Antibody variants against an IS110 family transposase

The binder, an antibody Fv, covered a largely helical surface of a bacterial IS110 family transposase, along with an adjoining loop and the end of the chain shown. This surface mixed aromatic side chains with small polar ones and a few charges. All structures and changes in binding described here came from computation, not from experiment.

Target sequence: MFFVGIDIGKNNHVASMMDETGKVVFKAFSFPNTFDGGNALFSKLTSYSSNTDDFEIGMEATGHYWLSVYSFLF

Starting design: VH: EVQLVESGGGLVQPGGSLRLSCAASGFSLSFFDIHWVRQAPGKGLEWVASISASGDFTSYADSVKGRFTISADTSKNTAYLQMNSLRAEDTAVYYCARELVEYDYRRRELRKLFDYWGQGTLVTVSS VL: DIQMTQSPSSLSASVGDRVTITCRASQSVNNLLAWYQQKPGKAPKLLIYSASTLQSGVPSRFSGSRSGTDFTLTISSLQPEDFATYYCQQLFSYPFTFGQGTKVEIK

Backbone model:
């Protein structure tokens, strides 16, 4: 189980990931609010596992920016 | 228009080295994984190596591990395959391909595909 | 490593025939399986991804299905332009292995 935290920005987002022991796997991965940026995130996550059930994704956002990220991530 | 163009193939003696290039256009290598796939004459497809969009994850087939190195230069939008200690069995057409990764939230399914391929470059390892 | 066992190695069929090619994974690959068509001297062309999703621009006579670790590519009515070699590939875990290929010849 990996825990992914995404800080949602206006034009850019930042992801970090920990394993279930609390060890940091990666930190401060920046990606733009675009389809290409979404691909970069998913490519990075799936290098660790191709089972989506292995990930718990949490997002923090200010205002309406999470709607934009949600629409291309989901 | 998305394109991938391989170059750098040629004739090389066993034990020699070559560097293959995969020049990308229509997209940035910063956002997509790149893969090398080879095909020996009259044989099937063999996955060789990959580099993640971030450049921090690489993977190799056992047949090339320790001899081949995949890399990318985002300023030139080009991926590379450095091939050292070449053997006759490395003779093949080498393709590069872009990996697309999507999540279909309605089906709750991950999608992976090699959506674009280059034309290939021939490497011949022969005395 | 996940082995992909593809069958048959070759087949001959007539225009209009229904053609079925199978690929078996040595372990689960979820739906992360692609099918390719390759003609002589050309790069592989993606037909199907995620086991059953048709790539844009691919004729609807091509379809894919999954039953557990068994995957099937079907050509519902074979056309002369379908003379080619077909490969499956798993994209679940590295190395992203291919099946050995199936050559389809038109009688």

Numbering runs sequentially along each chain. Binder residues are labelled heavy or light, and the residues they contact belong to the target.

Variant 1. The edits were heavy F32->Y, F57->I and Y105->T, and light F92->Y. The old side chains lay, respectively, against target D36 and N39, S47, F74, and S50 and N51. Predicted binding was stronger, and this became the current lead. Heavy Y32 added a hydrogen bond to D36, T105 added one to the F74 backbone, and I57 reached Y48, although the light chain lost its hold on N51. Hydroxyls finding polar partners may explain the gain.

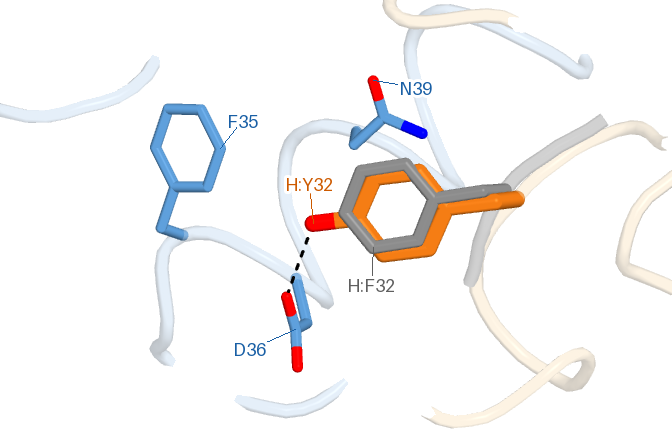
Heavy F32->Y near target F35, D36 and N39, with the old side chain gray, the new one orange and target residues blue. Throughout, dashed lines are the polar contacts of just the one model drawn; the description keeps to bonds found in a majority of the models.

Variant 2. Heavy S30->R and S54->D came with light N30->L. Heavy S30 had grazed A40, heavy S54 had touched F29 and hydrogen-bonded to K44, and light N30 had brushed S50. The variant took the lead with stronger predicted binding. Heavy D54 formed a salt bridge with K44 and light L30 rested on N51, either of which could have helped. Heavy R30 found no lasting partner.

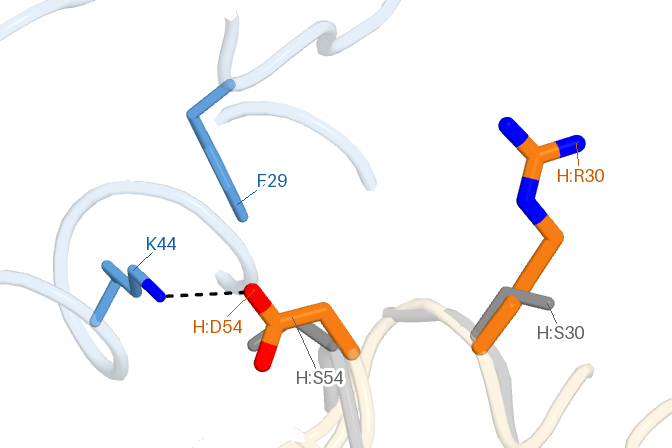
Heavy S54->D and S30->R with target F29 and K44.

Variant 3. This combined heavy F31->Q, E99->S and L110->A. F31 had covered P32, D36 and A40, E99 had skimmed N39, and L110 had met T46 and S50. Predicted binding was far weaker, so the current lead stood. Heavy Q31 lost A40, and A110 exchanged its former partners for F42. Removing hydrophobic bulk at both ends of the site was the likely cost.

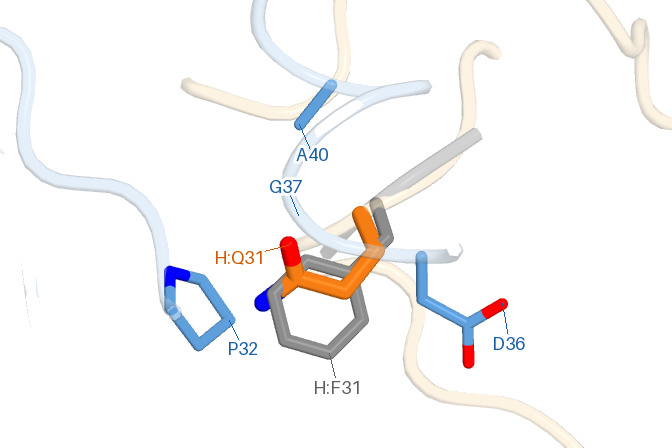
Heavy F31->Q with target P32, D36, G37 and A40.

Variant 4. The heavy chain received I57->A, V101->N, E102->F and L110->N. I57 had contacted S47 and Y48, V101 F42 and S43, and L110 T46 and S50, while E102 had only grazed F35. The prediction was much weaker binding, and the edits were dropped. Heavy A57 lost contact, N110 kept only T46, and F102 merely brushed F42. A hydrogen bond from heavy N101 to T46 apparently could not offset the lost nonpolar packing.

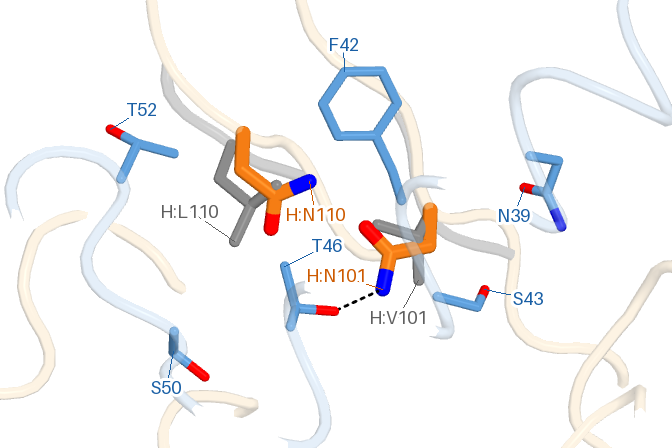
Heavy V101->N and L110->N with target N39, F42, S43, T46, S50 and T52.

Variant 5. The edits were heavy F31->Y, A53->G and L113->M. Only F31 had steadily touched the target, at P32, D36 and A40, with a backbone hydrogen bond to N39. Binding was predicted to be stronger, and all three were kept. Heavy Y31 preserved those contacts and showed a backbone-to-backbone bond with A40, as F31 had in the starting design. G53 and M113 stayed out of contact, so the interface offered little explanation for the gain.

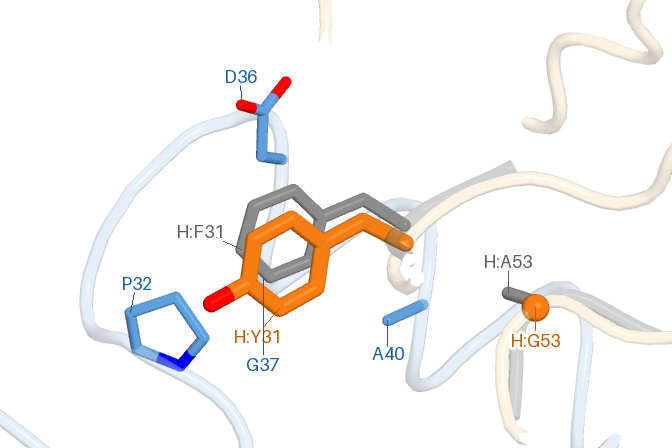
Heavy F31->Y and A53->G with target P32, D36, G37 and A40.

Variant 6. Heavy D33->Y, D54->K and Y103->I were tried together. D33 had skimmed S43 and S47, D54 had touched F29 and paired with K44, and Y103 had lain against F42 and T52. Predicted binding weakened, leaving the lead unchanged. Heavy Y33 gained packing and a hydrogen bond to S47, but I57 lost S47 and I103 lost T52. Heavy K54 bonded to the target's S30 backbone instead of K44, whose like charge may have repelled it.

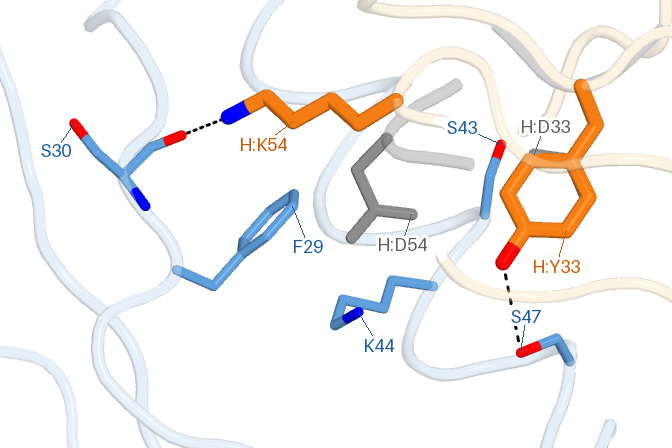
Heavy D33->Y and D54->K with target F29, S30, S43, K44 and S47.

Variant 7. Heavy Y103->H and L110->P accompanied light L32->F. Y103 had contacted F42 and T52, L110 T46 and S50, and L32 the edge of S50. Predicted binding was about the same, and the edits were not retained. Heavy H103 kept F42, reached F74 and bonded to the L73 backbone. Heavy P110 met T46 and T52, while light F32 covered S50. The contacts seemed redistributed without net benefit.

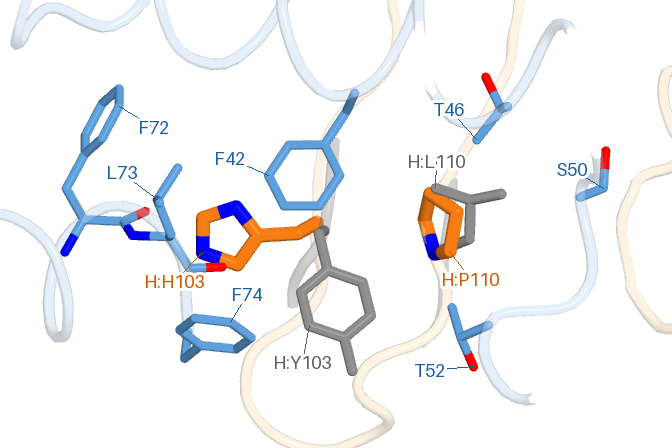
Heavy Y103->H and L110->P with target F42, T46, S50, T52, F72, L73 and F74.

Variant 8. The edits were heavy I57->R and T105->S, and light L30->G. I57 had touched S47 and Y48, T105 had contacted and hydrogen-bonded to F74, and L30 had grazed S50 and N51. Little changed in predicted binding, so the lead stayed. Heavy R57 kept S47, and S105 preserved both interactions with F74. Light G30 lost contact and heavy D54 left F29 and K44, suggesting that neither residue's contacts were essential.

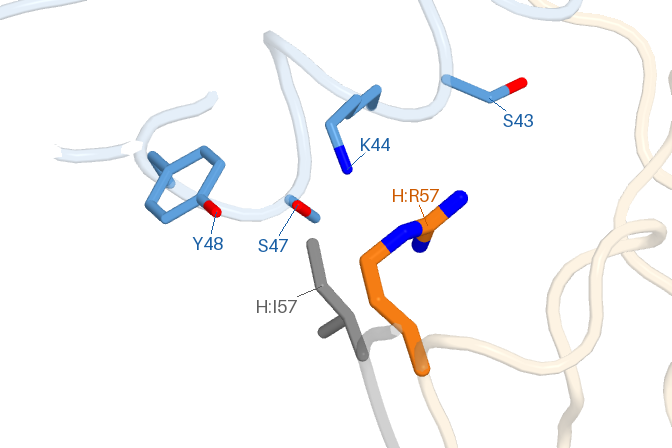
Heavy I57->R with target S43, K44, S47 and Y48.

Variant 9. Heavy Y31->L and I57->T were joined by light Y92->F and S93->I. Y31 had covered P32, D36 and A40, I57 had met S47 and Y48, Y92 had engaged S50, and S93 had no steady partner. This gave far weaker predicted binding and was set aside. Light F92 kept S50 and I93 stayed clear. Heavy L31 retained its packing but lost the A40 backbone bond, and T57 made only glancing contacts, so the heavy edits seemed likelier causes.

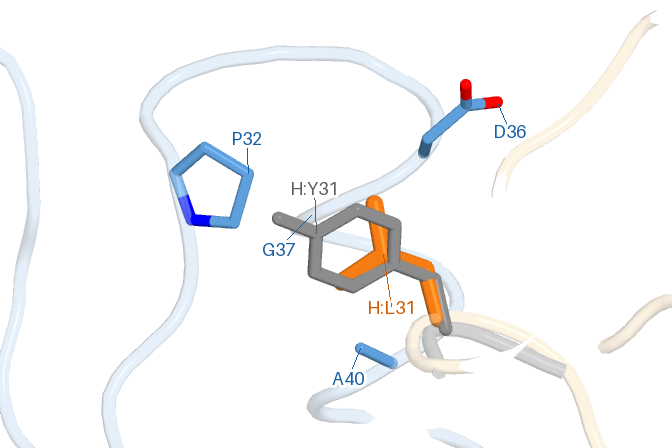
Heavy Y31->L with target P32, D36, G37 and A40.

Variant 10. This carried heavy Y31->L, Y32->L and T105->I. The tyrosines had together covered P32, D36, N39 and A40, and T105 had bonded to the F74 backbone. Predicted binding fell far below the current lead's, and nothing was kept. Heavy L31 touched only A40, L32 disengaged, and V101 lost its backbone bond to N39. Heavy I105 met L73 and F74 but lacked a hydroxyl for bonding. Losing both rings probably loosened the hold on the helix.

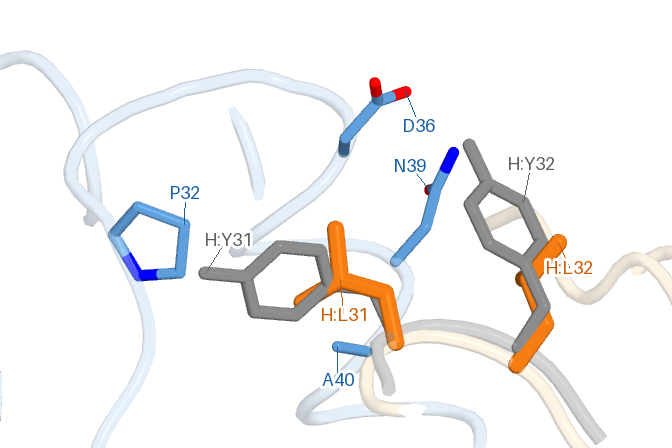
Heavy Y31->L and Y32->L with target P32, D36, N39 and A40.

Variant 11. The edits were heavy Y31->G, L100->M and Y103->P. Y31 had rested on P32, D36 and A40, L100 had brushed N39, and Y103 had met F42 and T52. Much weaker binding was predicted, and the lead held. Heavy G31 kept the backbone bonds to N39 and A40 but none of the packing, suggesting that the ring itself mattered. Heavy P103 traded T52 for F72 and may have strained its loop, while M100 changed little.

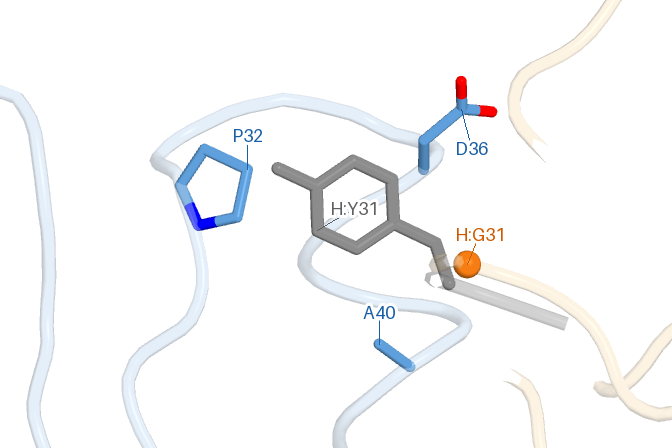
Heavy Y31->G with target P32, D36 and A40.

Variant 12. Heavy I57->R, E102->T, Y103->M and R106->Q were combined. I57 had contacted S47 and Y48, and Y103 F42 and T52, while E102 and R106 had no steady partners. Stronger predicted binding made this the current lead. Heavy T102 reached F35, M103 kept F42 and T52, R57 kept S47, and Q106 stayed clear. Heavy V101 gained T46, and R108 and L110 engaged T52. A better-seated CDR-H3 plausibly outweighed the loss of heavy D54's salt bridge.

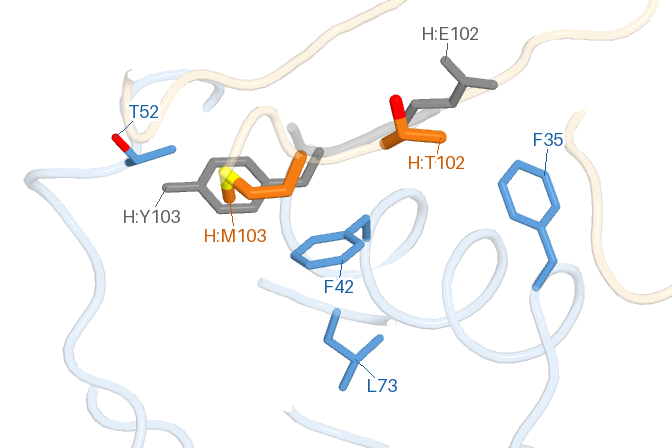
Heavy Y103->M and E102->T with target F35, F42, T52 and L73.

Variant 13. Heavy R57->T and L110->N came with light L32->N. R57 had touched S47, L110 had lain among F42, S50 and T52, and L32 had skimmed S50. Predicted binding was far weaker, and the edits were discarded. Heavy T57 lost contact, and N110 shifted to T46 with a backbone bond to T52. Salt bridges from heavy D54 to K44 and heavy R108 to D53 apparently could not replace the lost packing.

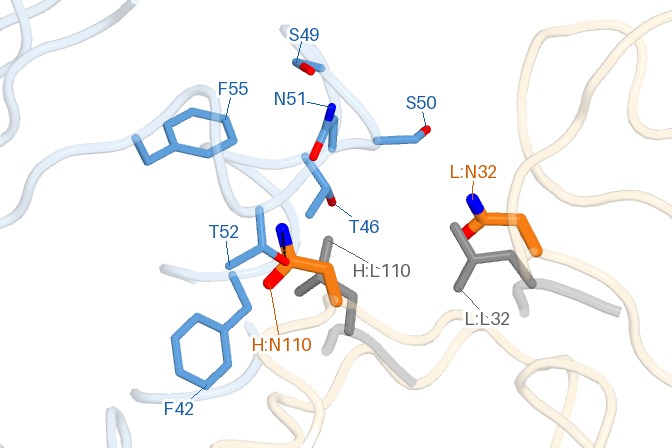
Heavy L110->N and light L32->N with target F42, T46, S49, S50, N51, T52 and F55.

Variant 14. The edits were heavy Y32->K, R108->L and K112->Q. Y32 had hydrogen-bonded to D36, R108 had made a backbone bond with T52, and K112 had bonded to T46 and S50. With far weaker binding predicted, the lead remained. The complex could not be placed reliably, so new contacts were unknown. Disturbing several polar anchors at once was a possible cause.

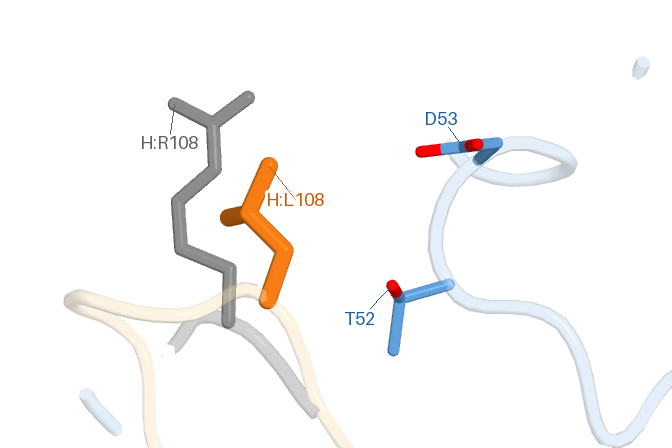
Heavy R108->L, laid onto the earlier design's pose, with target T52 and D53.

Variant 15. Heavy R57->D, L100->G and V101->M accompanied light L30->E. R57 had contacted S47, L100 F35, and light L30 N51, while V101 had sat against F42, S43 and T46 with a backbone bond to N39. Predicted binding was much weaker, and the variant was not adopted. Its position on the target was too uncertain to assign contacts. Glycine may have loosened the loop, or methionine crowded the helix.

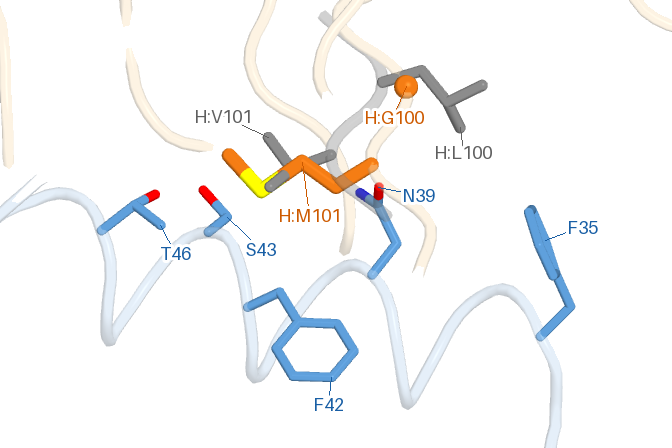
Heavy V101->M and L100->G with target F35, N39, F42, S43 and T46.

Variant 12 was the best overall, accumulating the edits of variants 1, 2, 5 and its own. Its predicted binding was far stronger than the starting design's, and its interface was modelled with confidence.

Final design: VH: EVQLVESGGGLVQPGGSLRLSCAASGFSLRYYDIHWVRQAPGKGLEWVASISGDGDRTSYADSVKGRFTISADTSKNTAYLQMNSLRAEDTAVYYCARELVTMDTQRRELRKMFDYWGQGTLVTVSS VL: DIQMTQSPSSLSASVGDRVTITCRASQSVLNLLAWYQQKPGKAPKLLIYSASTLQSGVPSRFSGSRSGTDFTLTISSLQPEDFATYYCQQLYSYPFTFGQGTKVEIK

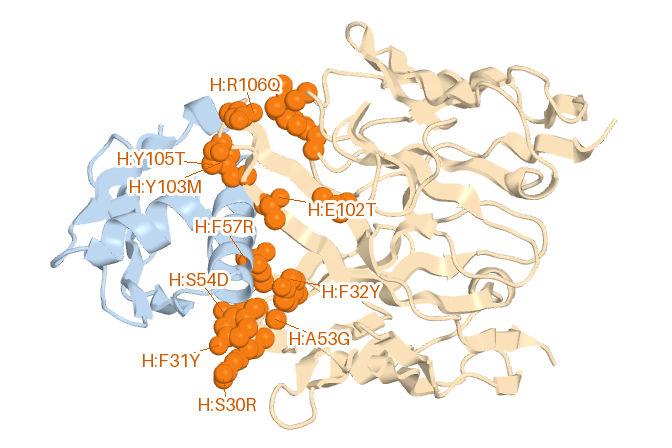
The final complex, with the target pale blue, the binder pale orange and side chains differing from the start as orange spheres.

Because edits always came in groups, preferences at single positions remain inferences. The predictions favored aromatic rings at heavy 31 and 32 over target P32, D36, N39 and A40, with a tyrosine hydroxyl for D36. Along target F35, F42, T46 and T52, they favored nonpolar packing from heavy L100, V101, M103 and L110, supported by T102. Heavy 57 did best with isoleucine or arginine reaching S47, and heavy 105 with a small hydroxyl side chain for the F74 backbone. Every lead retained heavy D56, which faced K44, heavy K112 near T46 and S50, and an aromatic at light 92 against S50.

The predictions argued against nonaromatic residues at heavy 31 or 32, alanine, threonine or aspartate at heavy 57, and alanine or asparagine at heavy 110. Extra hydrogen bonds or salt bridges did not rescue variants that gave up this packing.